Substitutions in a minibinder against TfoX

A methionine near the end of a target helix is the landmark of this site on competence protein TfoX from Bacteroidota, with side chains from the second and third helices of a 75-residue minibinder gathered around it. Structures and binding changes alike come from a computational model's assessment of predicted interfaces, and none is measured.

Target sequence, possibly a single domain of the protein: MEELSKLPNIGKTLAEKLVLIGIENASQLRNTGTENVFIRLKTVDKDACINMLCAIEGAILGIRWHDLEKVRKEELKAFFRMTNIS

Starting binder: QLTEKEKVELVIEAAEKLAKAAPKNTKGKVYVKALKAIIKLLQAAKKNGNEEAMKILKQMLIQAAKLLEKKLQSQ

Computed backbone of the complex, before any changes:
Amino acid sequence: MEELSKLPNIGKTLAEKLVLIGIENASQLRNTGTENVFIRLKTVDKDACINMLCAIEGAILGIRWHDLEKVRKEELKAFFRMTNIS
Amino acid sequence: QLTEKEKVELVIEAAEKLAKAAPKNTKGKVYVKALKAIIKLLQAAKKNGNEEAMKILKQMLIQAAKLLEKKLQSQ
């Protein structure tokens, strides 16, 4: 939890949810990958939002989420729409 | 009557066929990535007997497949 909270974009609340789904450190986060982590997160938090998706990607890259490349942001938005229930 | 695991298997099979038919452009790659990620987690939930995750992931897979199917039909 503390290791995850040291990553950019990941506060205590998101770190707790990541631990809940079995992501306990930065290495596990990177190895699982943004898209797979987010789908897993959706199974315990149906309100997981586009901002959480971008936060995870930025944390893996070591940058703030609003600094993500525009093309990558558009990919993540399309991915979010595919995984959004309701 | 089909069991929940059997229903999941059918949805996975249908989604895999749609993924093979997806366009190979940028948007098609995103759709395929989403379907494959959902399928992987749904198979794990089925294997582990996680009924709540199976329900959520099955619904997600059906919705994602419908979106891709719609894109294919607009050609």

That methionine is the target's Met82. Every substitution is made in the binder, and each design is compared with the parent sequence, meaning the best one so far.

Design 1. I56D is predicted to impair binding severely. Ile56, on the binder's third helix, packs against target Thr43, whereas the aspartate variant has no reliable docked arrangement. Losing a nonpolar contact and desolvating a carboxylate are plausible costs, even with the target's Lys42 and Lys46 nearby.

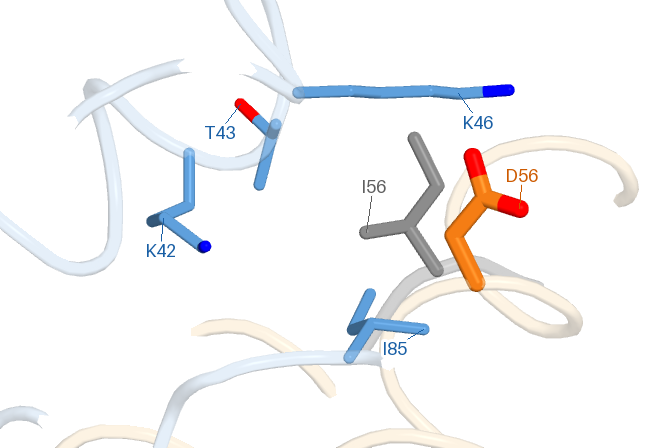
I56D beside target Lys42, Thr43, Lys46 and Ile85, with the old side chain gray, the new one orange and target residues blue. The close-ups each come from a single predicted structure, whose polar contacts are dashed; some don't hold up in repeat predictions, and the text doesn't count them.

Design 2. With Y31M, A34S and L57S, the binder is far less likely to bind, by the model. In the parent sequence, Tyr31 touches target Met82, Ala34 touches Phe79 and Met82, and Leu57 meets Thr43. The variant cannot be placed with confidence. Both serines put hydroxyls at packing positions, but no single substitution can be blamed.

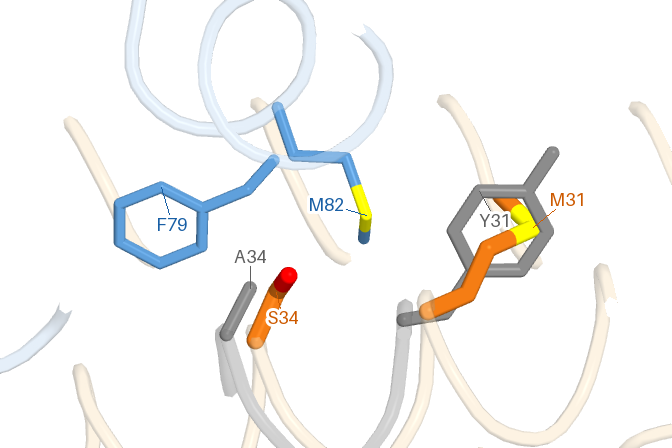
A34S and Y31M with target Phe79 and Met82.

Design 3. A34M alone underperforms badly in silico. Ala34, on the second helix, sits against target Phe79 and Met82, and the methionine leaves the binding mode uncertain. An alanine in direct contact suggests that the backbones approach closely, with little room for a long side chain.

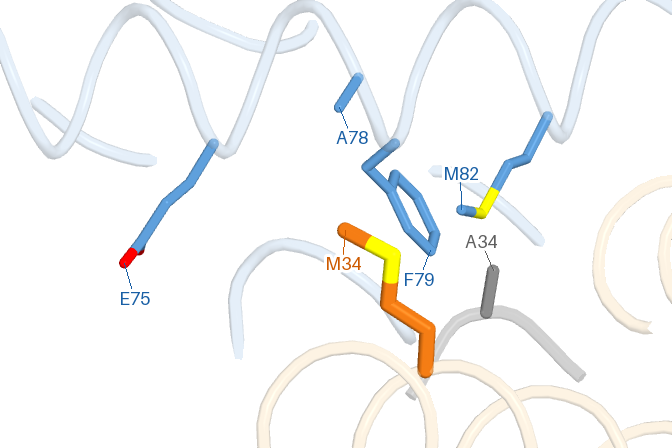
A34M with target Glu75, Ala78, Phe79 and Met82.

Design 4. Q59K leaves predicted affinity essentially unchanged. Both glutamine and lysine at this third-helix position lean on target Ile85, probably through their methylene groups, so the tip may matter little. The parent sequence keeps Gln59.

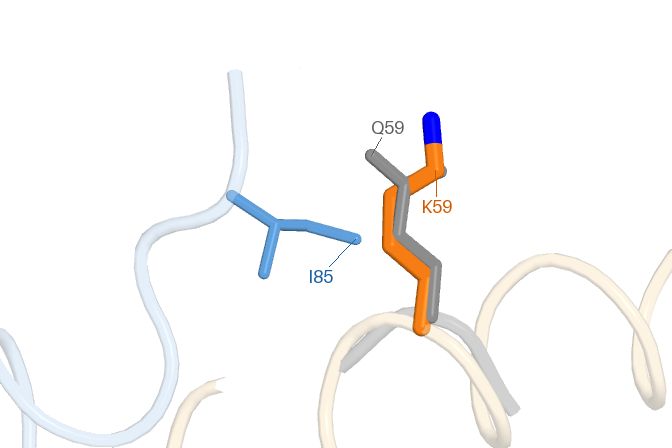
Q59K next to target Ile85.

Design 5. The combination of L57V, Q59L and Q63V is expected to be a much weaker binder. Originally Leu57 meets target Thr43, Gln59 meets Ile85, and Gln63 grazes Asn84 and Ser86; afterwards no dependable complex emerges. Two beta-branched valines could strain the third helix, though their effects cannot be separated from that of the leucine.

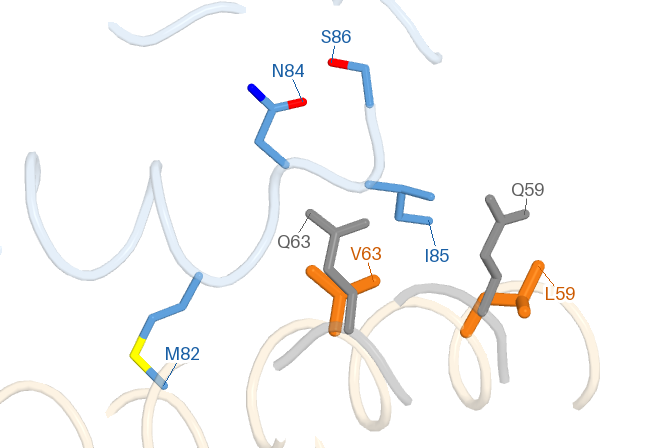
Q63V and Q59L with target Met82, Asn84, Ile85 and Ser86.

Design 6. L35R performs about as well as the parent sequence in silico. Arginine still packs against target Met82, as leucine does, but the binder shifts. Its Val30 trades Ala78 and Phe79 for Glu74, while its Lys33 gives up packing on Glu35 for packing and a salt bridge with Glu75. These exchanges may cancel out, and Leu35 stays.

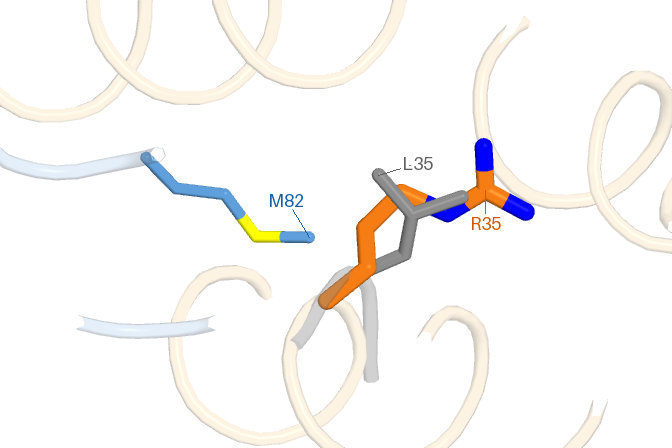
L35R near target Met82, with the old binder superimposed on the new pose.

Design 7. Y31N is expected to reduce affinity. Both residues reach target Met82 from the second helix, so the contact itself survives. A small polar amide presumably covers the methionine's greasy side chain less well than an aromatic ring does.

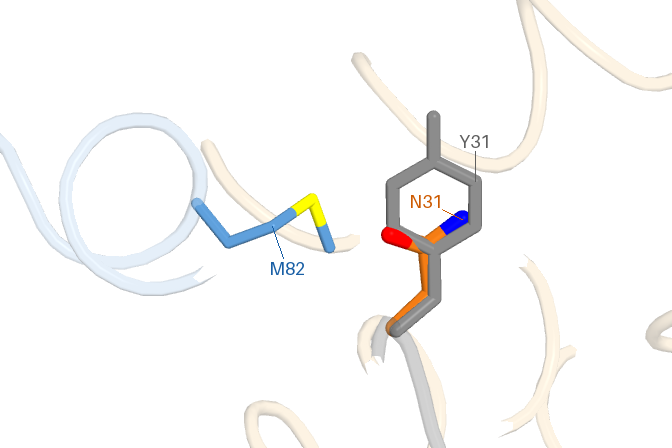
Y31N against target Met82.

Design 8. Together, V30T, I56K and L67S are predicted to impair binding sharply. The parent's Val30 rests on target Glu75, Ala78 and Phe79, Ile56 on Thr43, and Leu67 on Arg81 and Met82. All three become polar or charged, and no trustworthy placement remains. Lost hydrophobic packing is a reasonable explanation for the set as a whole.

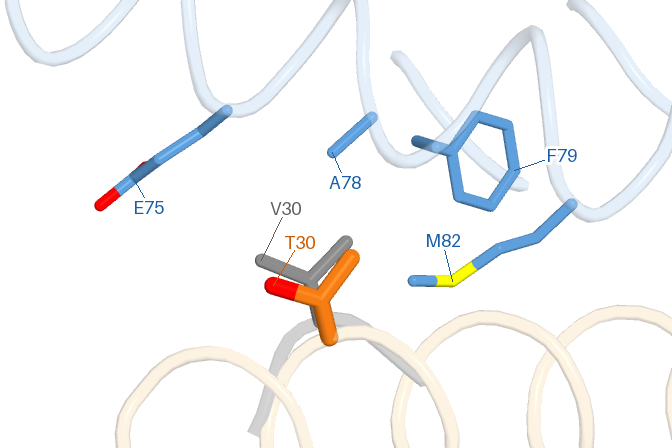
V30T with target Glu75, Ala78, Phe79 and Met82.

Design 9. A binder carrying Y31F, K33R and L67F underperforms by a wide margin in silico. Phe31 and Phe67 still touch target Met82, but position 67 loses Arg81. Arg33 keeps the salt bridge to Glu35 without the lysine's packing, and stays near the like-charged Arg72. Elsewhere, binder Val30 loses Ala78 and Phe79, while Ala64 gains a backbone hydrogen bond with Met82. Conservative substitutions can apparently loosen the packing when combined.

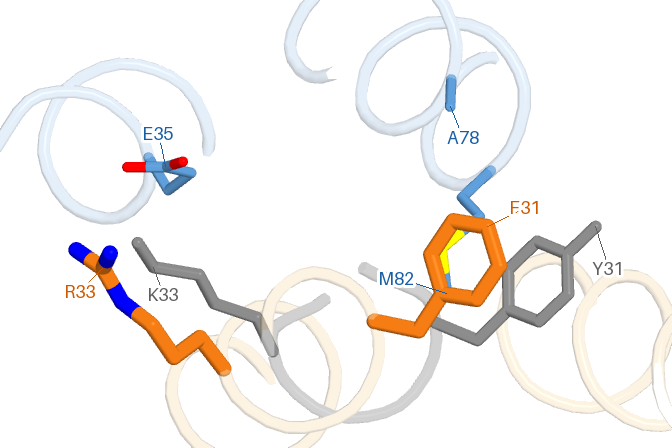
K33R and Y31F with target Glu35, Ala78 and Met82.

Design 10. I56L makes the binder less likely to bind, by the model. Leucine meets target Thr43 just as isoleucine does, so the contacts do not explain the decline. Since the two are isomers, shape may matter here beyond hydrophobicity.

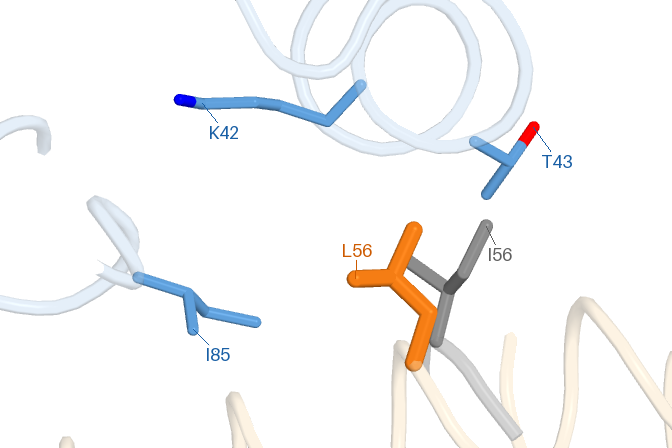
I56L with target Lys42, Thr43 and Ile85.

Design 11. I38L is expected to give a weaker binder. This second-helix position packs against target Ile39 before and after. No lost partner accounts for the result, although moving the branch point could worsen the fit between the two side chains.

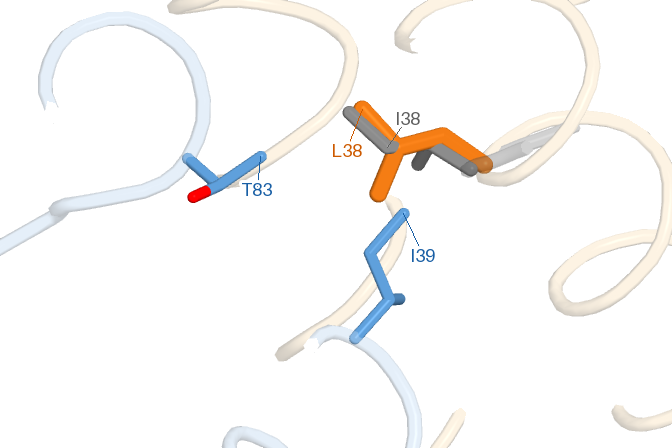
I38L with target Ile39 and Thr83.

Design 12. I56H is expected to reduce affinity greatly. The isoleucine's contact with target Thr43 gives way to a complex that the model cannot settle on. A compact, polar imidazole may offer too little nonpolar surface for this spot.

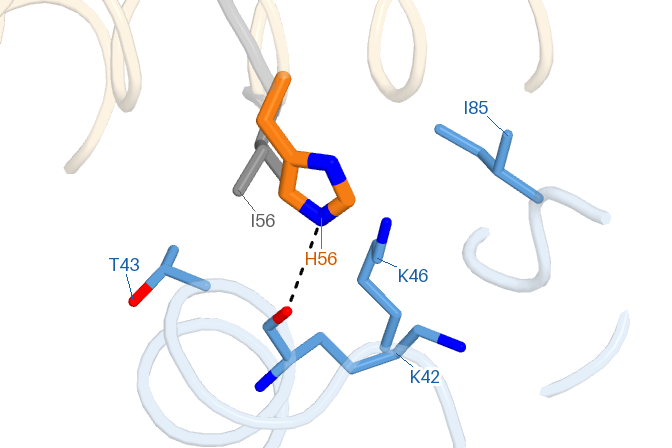
I56H with target Lys42, Thr43, Lys46 and Ile85.

Design 13. Introducing L41R, L57T and Q63Y leaves the binder much less likely to bind, by the model. The binder's Leu41 lies on target Ile39 and Arg40, Leu57 on Thr43, and Gln63 only brushes Asn84 and Ser86. The variant's docking is unreliable. Repulsion between the new arginine and target Arg40 is one candidate cause; another is the loss of Leu57, which is also replaced in designs 2 and 5.

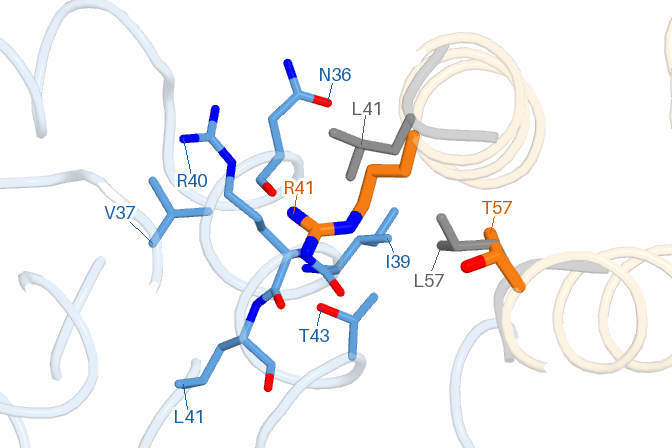
L41R and L57T with target Asn36, Ile39, Arg40 and Thr43, the variant superimposed on the earlier design's pose.

Design 14. A64V is predicted to improve binding. Alanine and valine both contact target Met82 from the third helix, and the added methyl groups plausibly fill spare room beside it. The packing adjusts so that binder Val30 now reaches Met82 and Ala34 no longer does. This design becomes the parent sequence.

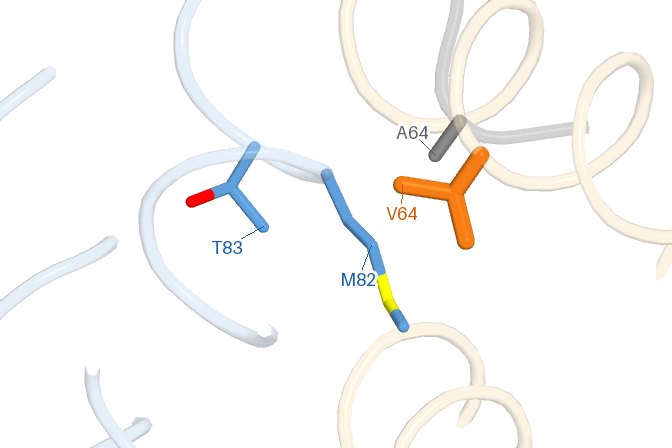
A64V with target Met82 and Thr83.

Design 15. V30I, I56S and M60A, added together, are expected to make a far weaker binder. In the parent sequence, Val30 touches target Glu75, Ala78, Phe79 and Met82, Ile56 touches Thr43, and Met60 spans Ile39, Lys42, Thr83 and Ile85. No credible complex is found. Shortening positions 56 and 60 probably hollows out the third helix's contact face, though crowding by Ile30 could contribute.

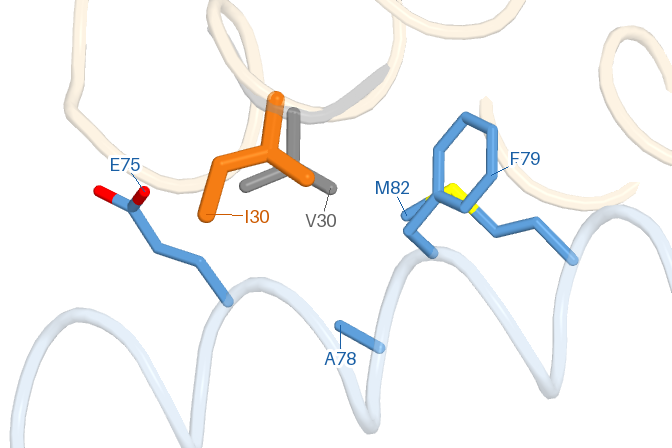
V30I with target Glu75, Ala78, Phe79 and Met82, the variant superimposed on the earlier design's pose.

Design 16. I56Y is expected to enhance affinity. Where isoleucine packs only on target Thr43, tyrosine also reaches Lys42, Lys46 and Ile85, and binder Ala34 regains Met82. The broad ring can lie along the aliphatic stems of lysines. That mix of reach and nonpolar surface may be what aspartate, leucine and histidine lack, although they are tested without Val64. Tyr56 joins Val64 in the parent sequence.

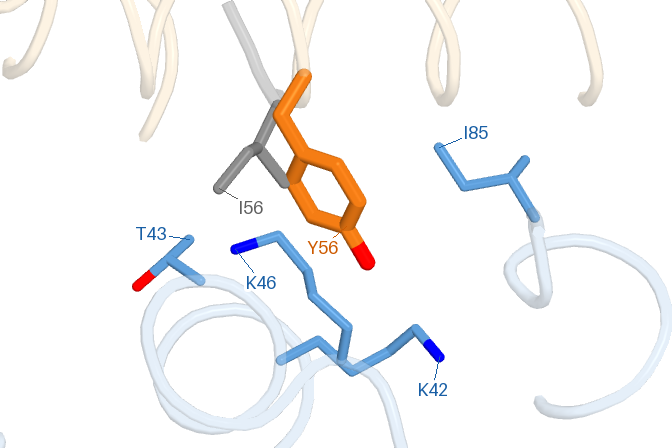
I56Y with target Lys42, Thr43, Lys46 and Ile85.

Design 17. A37M is predicted to impair binding substantially. The second-helix alanine touches target Asn36, whereas methionine meets Glu35 and Ile39 instead. Meanwhile, binder Thr26 loses Glu75, and Val30 loses Glu75 and Ala78. The longer side chain may act as a wedge, lifting the start of that helix off the target.

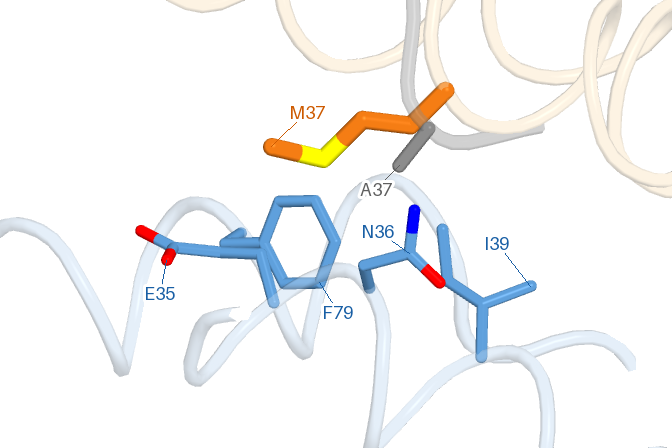
A37M with target Glu35, Asn36, Ile39 and Phe79.

Design 18. The set K36N, L41T and Q63H outperforms the parent sequence in silico. Binder Lys36 has no persistent partner, and its replacement only skims the target's own Asn36. Thr41 keeps target Ile39 but releases Arg40. His63 keeps Ile85 but drops the hydrogen bonds that Gln63 makes, in this parent, to the backbone of Met82 and Asn84. Elsewhere in the binder, Lys33 switches its salt bridge from Glu35 to Glu75, Ala37 picks up Glu35 and Ile38 gains packing on Ile39, while Thr26 loses Glu75 and Ala34 loses Met82. The benefit may come from reseating the second helix, but cannot be assigned to one substitution. All three are carried forward.

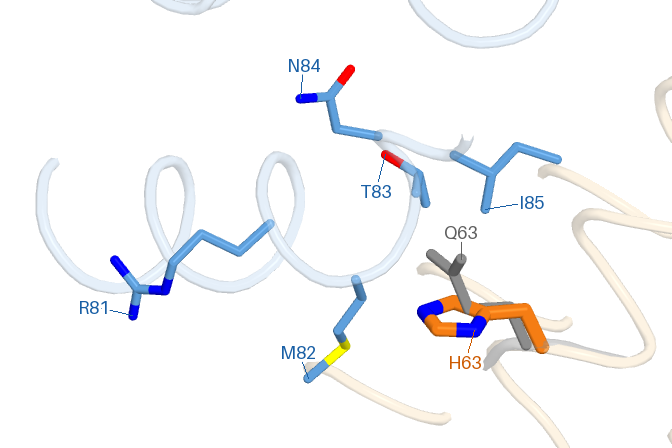
Q63H with target Arg81, Met82, Thr83, Asn84 and Ile85.

Design 19. A34V, T41W and M60Y in combination are expected to reduce affinity steeply. Beforehand, Ala34 contacts target Phe79, Thr41 contacts Ile39, and Met60 contacts Lys42, Thr83 and Ile85. With all three enlarged, the model finds no convincing fit. Overcrowding is the likely reason, consistent with A34M, though the individual contributions are unresolved.

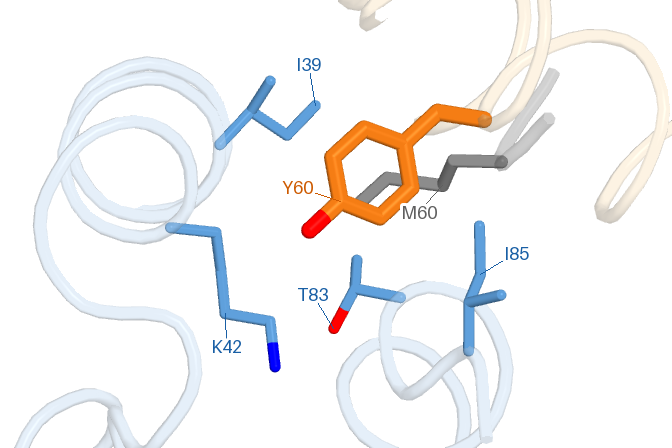
M60Y with target Ile39, Lys42, Thr83 and Ile85.

The best overall is design 18, which carries K36N, L41T, I56Y, Q63H and A64V. It has a confidently modelled interface and is expected to be a much stronger binder than the starting sequence.

Final binder: QLTEKEKVELVIEAAEKLAKAAPKNTKGKVYVKALNAIIKTLQAAKKNGNEEAMKYLKQMLIHVAKLLEKKLQSQ

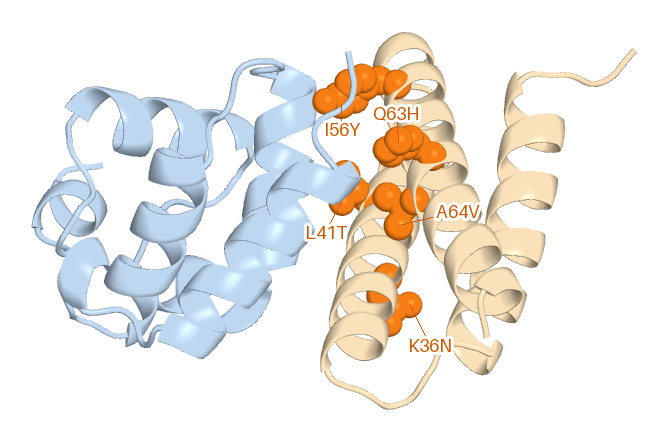
The whole final complex, with the target pale blue, the binder pale orange and the side chains that differ from the start as orange spheres.

The predictions favor a closely fitted, largely nonpolar surround for the target's Met82, supplied by binder Val30, Tyr31, Val64 and Leu67. Valine is preferred to alanine at 64, and tyrosine to asparagine at 31. Along the second helix, they favor small residues at 34, facing target Phe79, and at 37, facing Glu35 and Asn36, with isoleucine at 38 against Ile39. Binder Lys33 provides a salt bridge to Glu75 in the final complex.

On the third helix, the favored residue at 56 is a tyrosine, large enough to cover the target's Lys42, Thr43, Lys46 and Ile85. Binder Leu57 and Met60 complete this patch and are sensible to keep, although they are replaced only in combinations. Thr41 and His63 touch target Ile39 and Ile85, respectively, but are supported only as a set with Asn36. Positions 35 and 59 each accept a long, positively charged residue with no predicted gain.

The predictions argue against long side chains at 34 or 37, aspartate or histidine at 56, and making several packing positions polar at once. They also discourage treating leucine as interchangeable with isoleucine at 38 or 56, where shape appears to count as well as hydrophobicity.